Side-chain replacements in a minibinder against phosphopantetheine adenylyltransferase

The target is phosphopantetheine adenylyltransferase: MKKKAVYAGSFDPFTFGHLNITLRGAELFDEVIITVSDNISKKSLFDVDDKVDMITQVINKTEKSNIKVIKHQGGLTVDLVKELKATAMIRGIRSVKDMEYEMDIAAMNKVQAPEIDTVFLIADEKYRFISSSLIKEVVKFGGNAEGLVPADILNKMKNIYAK

The starting minibinder is: SETFRFKLKEEELIVVVDGRDVIVRSGSGEASVRLKSKQSAAEVLARANIAIFKFAKRKGYNKINQIPKSETRELIAFVREELLQ

Predicted structure:
């Protein structure tokens, strides 16, 4: 049976930390499906379609052939995982604080879909300091995010924060 | 080695990472630090951004391109001290 995993998130922006987790997931599973949440609140830096396009371009530059990128428009993440016939959800963990929060979410997801497990990947030390929130702050105040977020995405962020 | 550039009001702050050796410099001055252990270039970059942002906020700036040349020598020393920890 082909083992599929869903890596869900807002990815706003998609970072080198997210890419690392994706590539490690692609070594563990037959397929990884990156699912990008539609931002109903409209507080997202990027439209969901733009995020899917940007992440797809990043993935296409890798040599991996077992990674897909789709958008998720509404509904429970576990229902999307069932629809995709995946058996696992991937989450990245950077700290003990992340782990506590993610364990609560995983427990709720397990109640909703007992056949689906959450797989936690511990962030490599070099990506531990990378978060979408940090990168937004860095770019907003004019710092240097080169090496934290893919170059094409960084350029688009700079354009947004310039206006 | 890896080089990271930060655009201040009138000059660039440059952070050069070579293993455990880090140089923080601009046209106004230079300082160096030897890290307790080797860190990835991405980790040093993140720590440098945080240090510069902390300095800027303490001085009342909202963006690093507001930091004037008159502050750059103090900024260099501050970033060095933050990286040393």
């Amino acid at each position: 049976m082909k083992k599929k995993a869903v890596y869900a998130g807002s990815f706003d922006p998609f970072t080198f930390g997210h890419l690392n987790i994706t590539l490690r997931g692609a070594e563990l599973f037959d397929e990884v499906i990156i699912t990008v949440s539609d931002n109903i609140s409209k507080k997202s830096l990027f439209d969901v379609d733009d995020k899917v396009d940007m992440i797809t371009q990043v993935i296409n530059k890798t040599e991996k052939s077992n990674i897909k990128v789709i958008k998720h428009q509404g509904g429970l993440t576990v229902d999307l995982v069932k629809e995709l016939k995946a058996t696992a959800m991937i989450r990245g963990i950077r700290s003990v604080k992340d782990m506590e929060y993610e364990m609560d979410i995983a427990a709720m997801n397990k109640v909703q879909a007992p056949e689906i497990d959450t797989v936690f990947l511990i962030a490599d030390e070099k990506y531990r300091f990378i978060s979408s929130s940090l990168i937004k702050e860095v770019v907003k105040f004019g710092g240097n995010a080169e090496g934290l977020v893919p170059a094409d995405i960084l350029n688009k962020m700079k354009n947004i924060y310039a206006k | 080695s890896e080089t990271f550039r930060f655009k201040l009001k009138e000059e660039e702050l440059i952070v050069v990472v070579d293993g455990r050796d880090v140089i923080v410099r601009s046209g106004s001055g230079e300082a160096s630090v030897r890290l307790k252990s080797k860190q990835s270039a991405a980790e040093v970059l993140a720590r440098a951004n945080i240090a510069i942002f902390k300095f800027a906020k303490r001085k009342g700036y909202n963006k690093i391109n507001q930091i004037p040349k008159s502050e750059t020598r103090e900024l260099i020393a501050f970033v060095r001290e933050e990286l040393l920890q």

Every structure described here, and every gain, loss or lack of change in binding, is estimated by computation rather than measured.

What happens when the binder's Arg5, on its first strand, is changed to Ile? Predicted binding is about the same, so the starting design remains the incumbent, the best so far and the basis for the next step. Both residues hydrogen-bond to the target's Asn144 through their backbone, which may be why the side chain matters little.

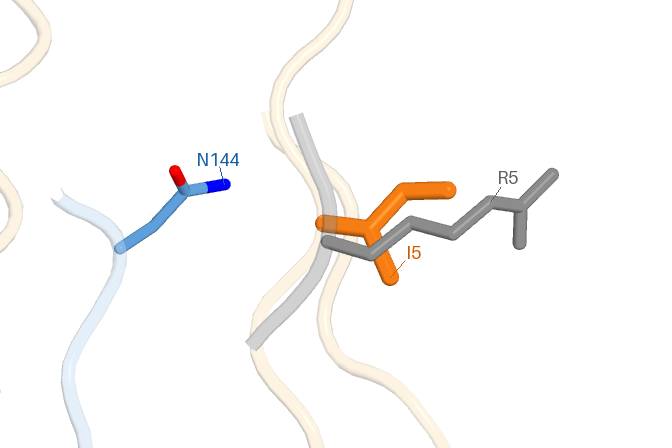
Arg5 to Ile beside the target's Asn144, with the old side chain in gray, the new one in orange and target residues in blue. Each close-up shows one of several predicted models, with close polar atoms joined by dashes; a bond that most other predictions lack is treated as absent in the text.

How does Ser40 to Glu, in a binder loop, compare? The variant is expected to bind about as well, and the incumbent stays. Serine rests against the target's Lys126, whereas glutamate finds no lasting partner. New contacts elsewhere may offset that loss: the binder's Gln39, Leu45 and Phe53 meet the target's Glu125, Gly147 and Glu137, respectively.

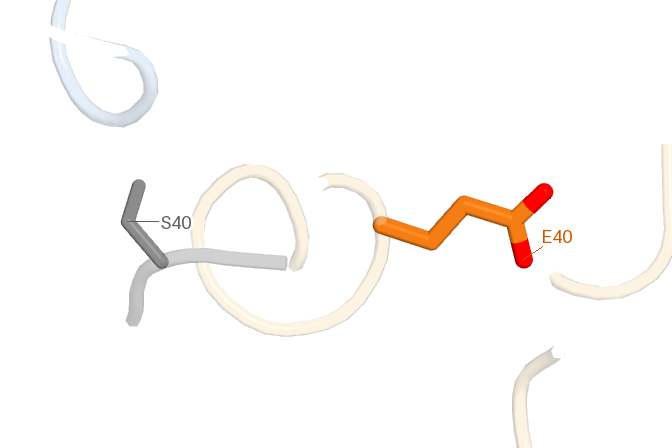
Ser40 to Glu, with the old binder laid onto the new pose and no target residue near enough to draw.

What does Ala46 to Leu do in the binder's first helix? This design is expected to be a stronger binder and becomes the incumbent. Alanine only grazes the target's Phe129 and Leu134, while leucine settles against both and reaches Ile130 and Leu148. The larger side chain probably fills space in this hydrophobic patch that a methyl group leaves empty.

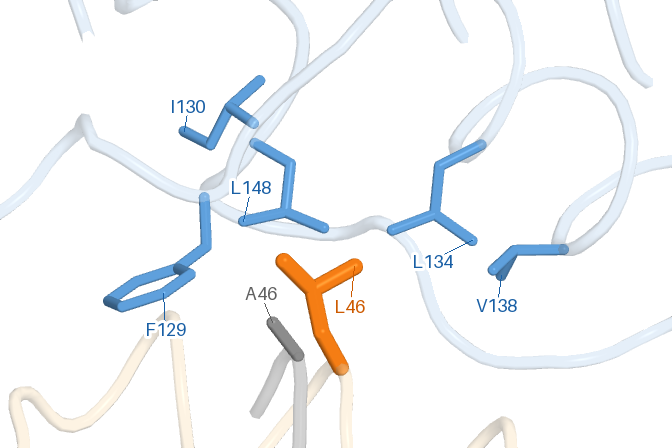
Ala46 to Leu among the target's Phe129, Ile130, Leu134, Val138 and Leu148.

Farther along that helix, what follows from Phe53 to Gln? A much weaker binder is expected, so Phe53 stays. Glutamine keeps the contact with the target's Phe141 and adds a hydrogen bond to Glu137. That bond apparently cannot make up for the lost nonpolar surface, perhaps because polar groups must give up water to pair with each other.

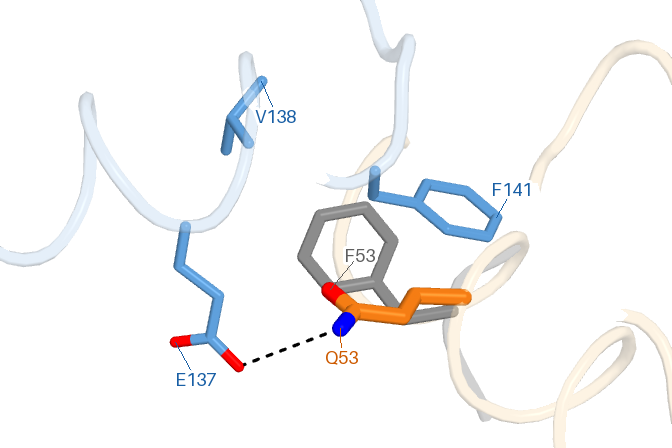
Phe53 to Gln near the target's Glu137, Val138 and Phe141.

What is the effect of Asn49 to Phe, in the same helix? The result is expected to be a far weaker binder and is set aside. Asparagine lies against the target's Val138 and hydrogen-bonds to the backbone of Asn144. With phenylalanine, the binder cannot be placed reliably on the target. The ring cannot form that side-chain bond and may also be too bulky.

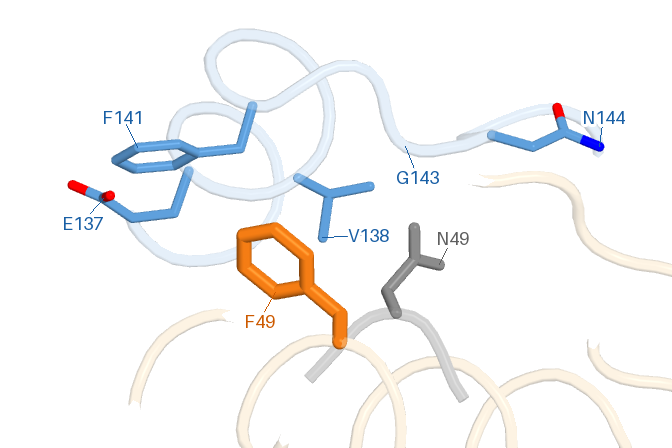
Asn49 to Phe with the target's Val138, Phe141, Gly143 and Asn144.

Back on the first strand, how does Phe4 to Thr fare? Predicted binding falls sharply, and the incumbent holds. Phe4 only brushes the target's Asn144, yet the threonine variant has no dependable binding arrangement. So faint a contact does not explain the loss, though the ring may support the binder's own fold.

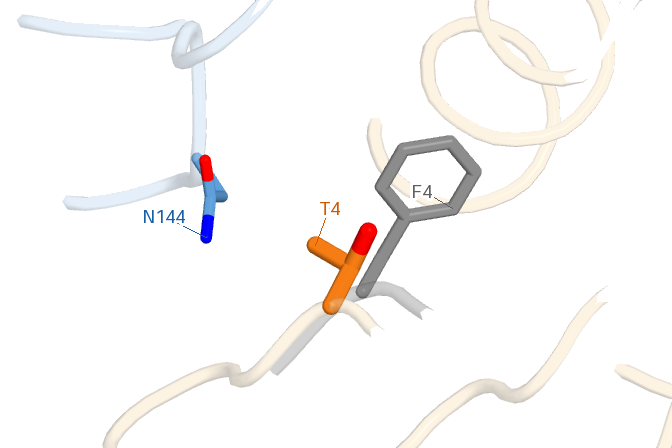
Phe4 to Thr next to the target's Asn144.

What comes of Lys63 to Trp, in a binder loop? This variant is expected to be a weaker binder, so lysine is retained. Both side chains lean on the target's Phe141, but only lysine hydrogen-bonds to the backbone of Lys140. Its flexible chain and terminal amino group seem to supply a pairing of nonpolar and polar contact that the rigid indole does not.

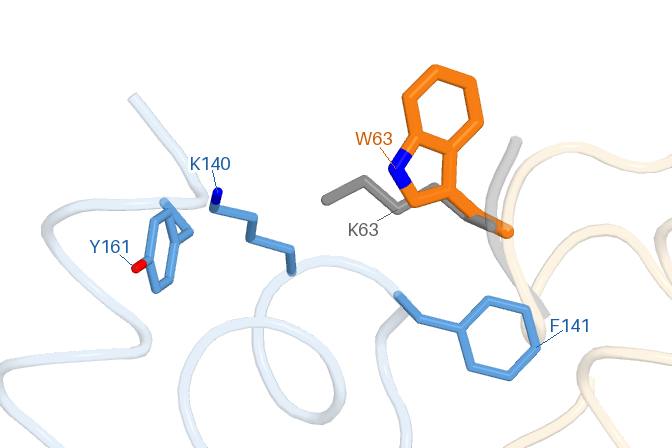
Lys63 to Trp by the target's Lys140, Phe141 and Tyr161.

At the neighboring loop position, what does Ile64 to Arg bring? The expectation is a much weaker binder, and the replacement is dropped. Isoleucine sits against the target's Phe141 and Gly142, and its backbone hydrogen-bonds to that of Phe141. The modelled arginine complex is too uncertain to interpret, but a long, charged side chain plausibly disrupts this close fit.

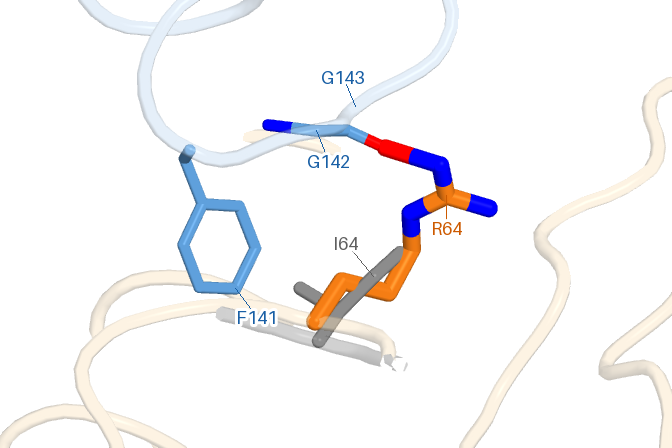
Ile64 to Arg alongside the target's Phe141, Gly142 and Gly143.

Suppose the step is Leu46 to Arg, in the first helix: what then? The design is expected to be a far weaker binder, and Leu46 remains. Arginine still meets the target's Phe129 and Leu134 but loses Ile130 and Leu148. Placing a charge among these nonpolar residues is probably costly as well.

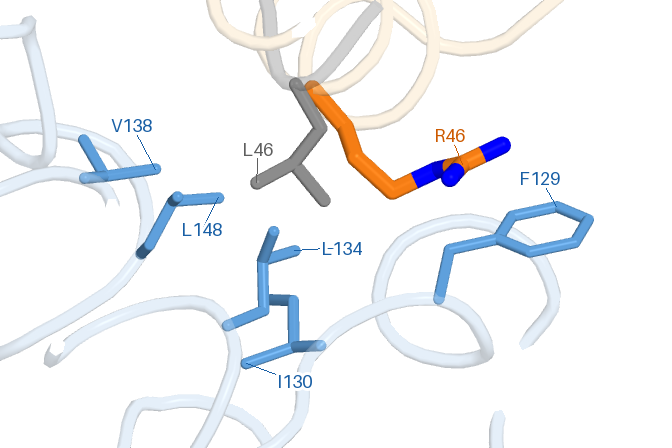
Leu46 to Arg amid the target's Phe129, Ile130, Leu134 and Leu148.

How does the binder's loop respond to Ile64 to Pro? Binding is predicted to be much weaker, leaving the incumbent in place. No trustworthy model of the complex emerges. Proline lacks a backbone NH and restricts the shape of the chain, either of which could spoil the backbone hydrogen bond that isoleucine makes with the target's Phe141. Together with the arginine result, this suggests that both side chain and backbone matter here.

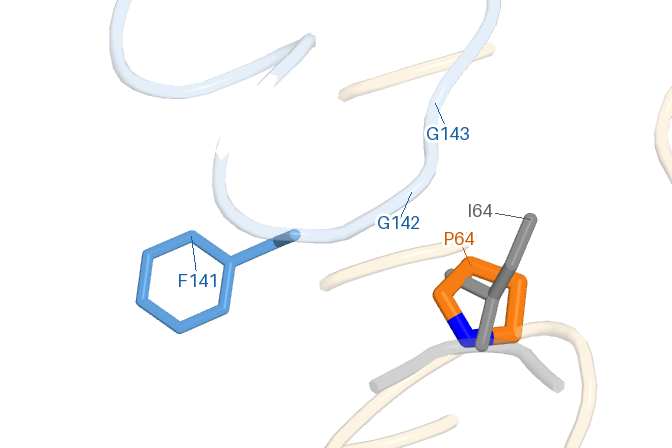
Ile64 to Pro with the target's Phe141, Gly142 and Gly143.

What about Ser40 to Arg, in the loop before the first helix? It is expected to give a weaker binder, so serine stays. Old and new residues both touch the target's Lys126, and the contacts alone do not account for the decline. Repulsion between positive charges is one possibility, consistent with glutamate being tolerated here.

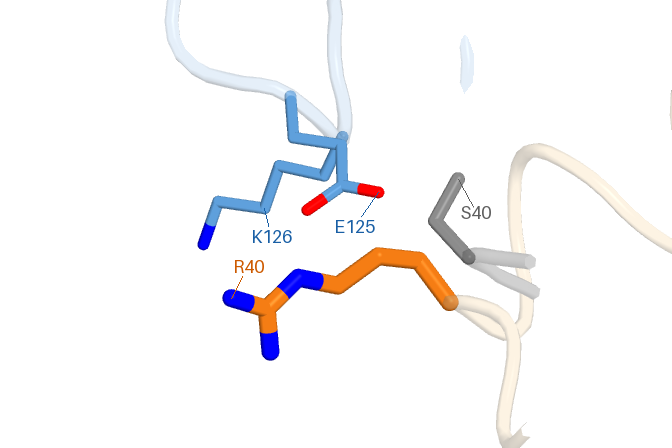
Ser40 to Arg near the target's Glu125 and Lys126.

Near the start of the first helix, what does Ala42 to Leu change? A stronger binder is expected, and the new incumbent carries both Leu42 and Leu46. Alanine scarcely reaches the target's Lys126 and Leu148, whereas leucine fits against Tyr127 and Leu148. The gain likely comes from covering more nonpolar surface beside the patch that Leu46 occupies.

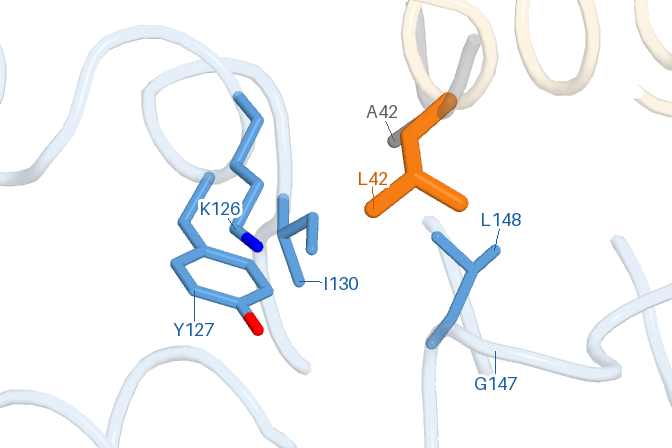
Ala42 to Leu among the target's Lys126, Tyr127, Ile130, Gly147 and Leu148.

One turn along the helix, where does Leu46 to Lys lead? This variant is expected to be a much weaker binder and is not kept. In the incumbent, leucine contacts the target's Phe129, Leu134 and Leu148, and lysine lets go of Leu148. As with arginine, a positive charge appears ill suited to this hydrophobic site.

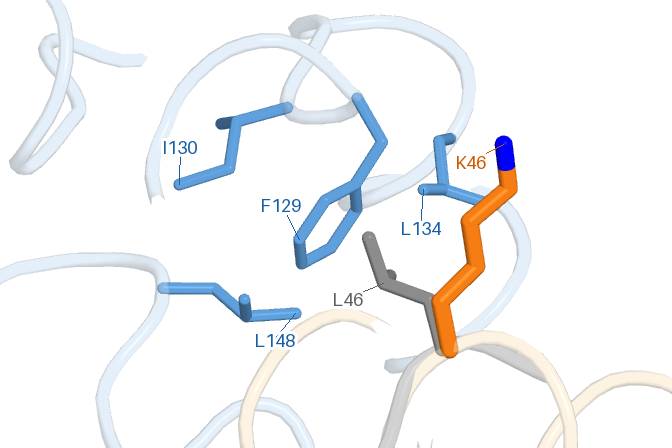
Leu46 to Lys with the target's Phe129, Ile130, Leu134 and Leu148.

How does Phe53 to Ile, in the same helix, turn out? The design is expected to be a stronger binder, so Ile53 joins the two leucines in the incumbent. Phenylalanine lies against the target's Glu137 and Phe141. Isoleucine keeps Phe141 and exchanges the charged Glu137 for the nonpolar Val138. Given the glutamine result, the position seems to need hydrophobic character, with a compact branched shape fitting better than a ring.

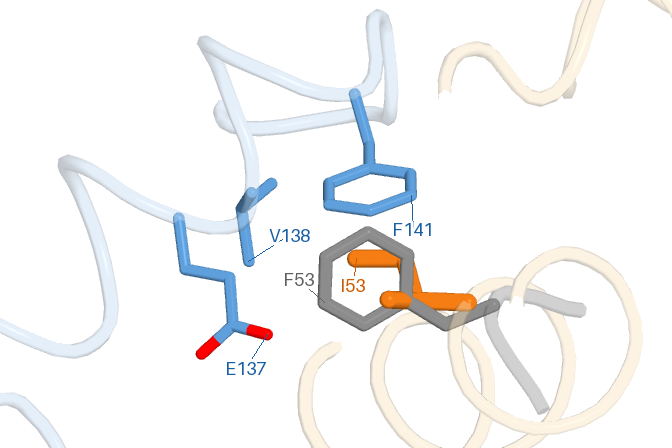
Phe53 to Ile beside the target's Glu137, Val138 and Phe141.

What results from Phe4 to Lys, on the first strand? Far weaker binding is predicted, and Phe4 is retained. As with threonine, the binder's placement becomes uncertain, which the ring's glancing contact with the target's Asn144 does not explain. Both results would fit a structural role for Phe4 within the binder.

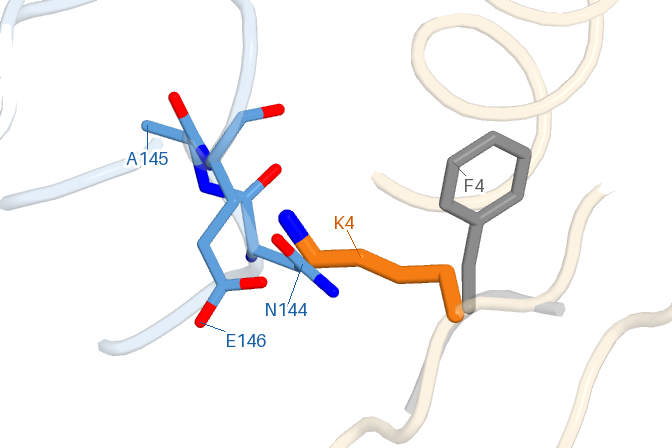
Phe4 to Lys, with the variant laid onto the earlier design's pose, near the target's Asn144, Ala145 and Glu146.

What difference does Leu45 to Phe make in the first helix? The variant is expected to be a weaker binder, and the incumbent stands. Either residue contacts the target's Asn144 and Leu148. Elsewhere, the binder's Leu42 loses touch with the target's Gly147, while the binder's Ile64 picks up the target's Gly143. The larger ring may nudge the binder into a less favorable position.

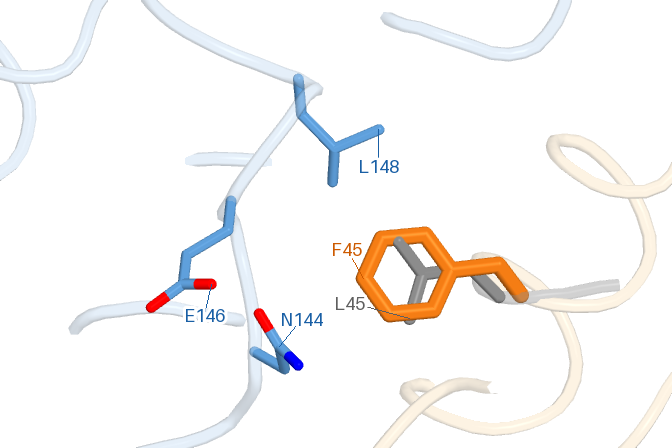
Leu45 to Phe by the target's Asn144, Glu146 and Leu148.

How does Glu43 to Ile, also in that helix, compare? Expected binding is essentially unchanged, so Glu43 stays. Glutamate rests on the target's Phe129, and isoleucine does the same while also reaching Lys126. The added contact brings no evident benefit, suggesting that this position tolerates either an acidic or a nonpolar side chain.

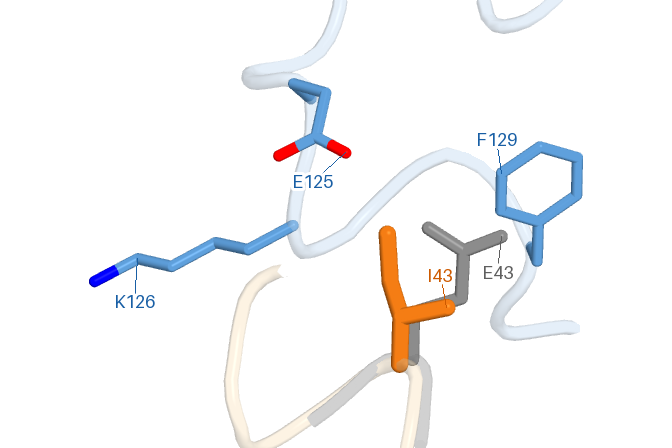
Glu43 to Ile near the target's Glu125, Lys126 and Phe129.

The best design overall combines Ala42 to Leu, Ala46 to Leu and Phe53 to Ile. It is expected to be a far stronger binder than the start, and its interface is modelled with confidence.

Its sequence is: SETFRFKLKEEELIVVVDGRDVIVRSGSGEASVRLKSKQSALEVLLRANIAIIKFAKRKGYNKINQIPKSETRELIAFVREELLQ

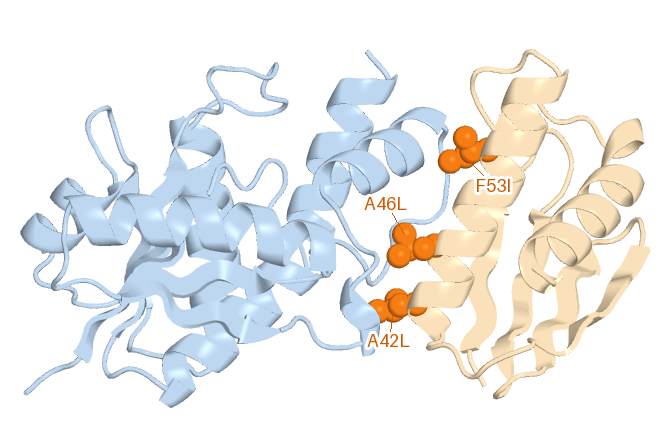
The whole final complex, with the target in pale blue, the binder in pale orange and the side chains that differ from the start as orange spheres.

For this target, the predictions favor a binder helix with a face of branched, nonpolar side chains. In the best design, Leu42 covers the target's Lys126, Tyr127, Gly147 and Leu148, Leu46 meets its Phe129 and Leu134, and Ile53 meets its Val138 and Phe141. The binder's Leu45 extends this face over the target's Asn144 and Leu148. The binder's Ile50 touches the target's Leu134, and the binder's Lys57 forms a salt bridge with the target's Glu137, though no step tests either position.

The predictions also favor hydrogen bonds to the target's backbone: from the small amide of Asn49 to the target's Asn144, from the flexible Lys63 to its Lys140 and Tyr161, and from the backbone of the nonpolar Ile64 to its Phe141. The binder's Phe4 is worth keeping despite its minimal contact, while positions 5 and 43 accept isoleucine and position 40 accepts glutamate.

On the binder, the predictions argue against a positive charge at 40, 46 or 64, proline at 64, glutamine at 53, and threonine or lysine at 4. Aromatic replacements at 45, 49 and 63 are also disfavored, so added bulk appears to help only where the existing side chain leaves room for it.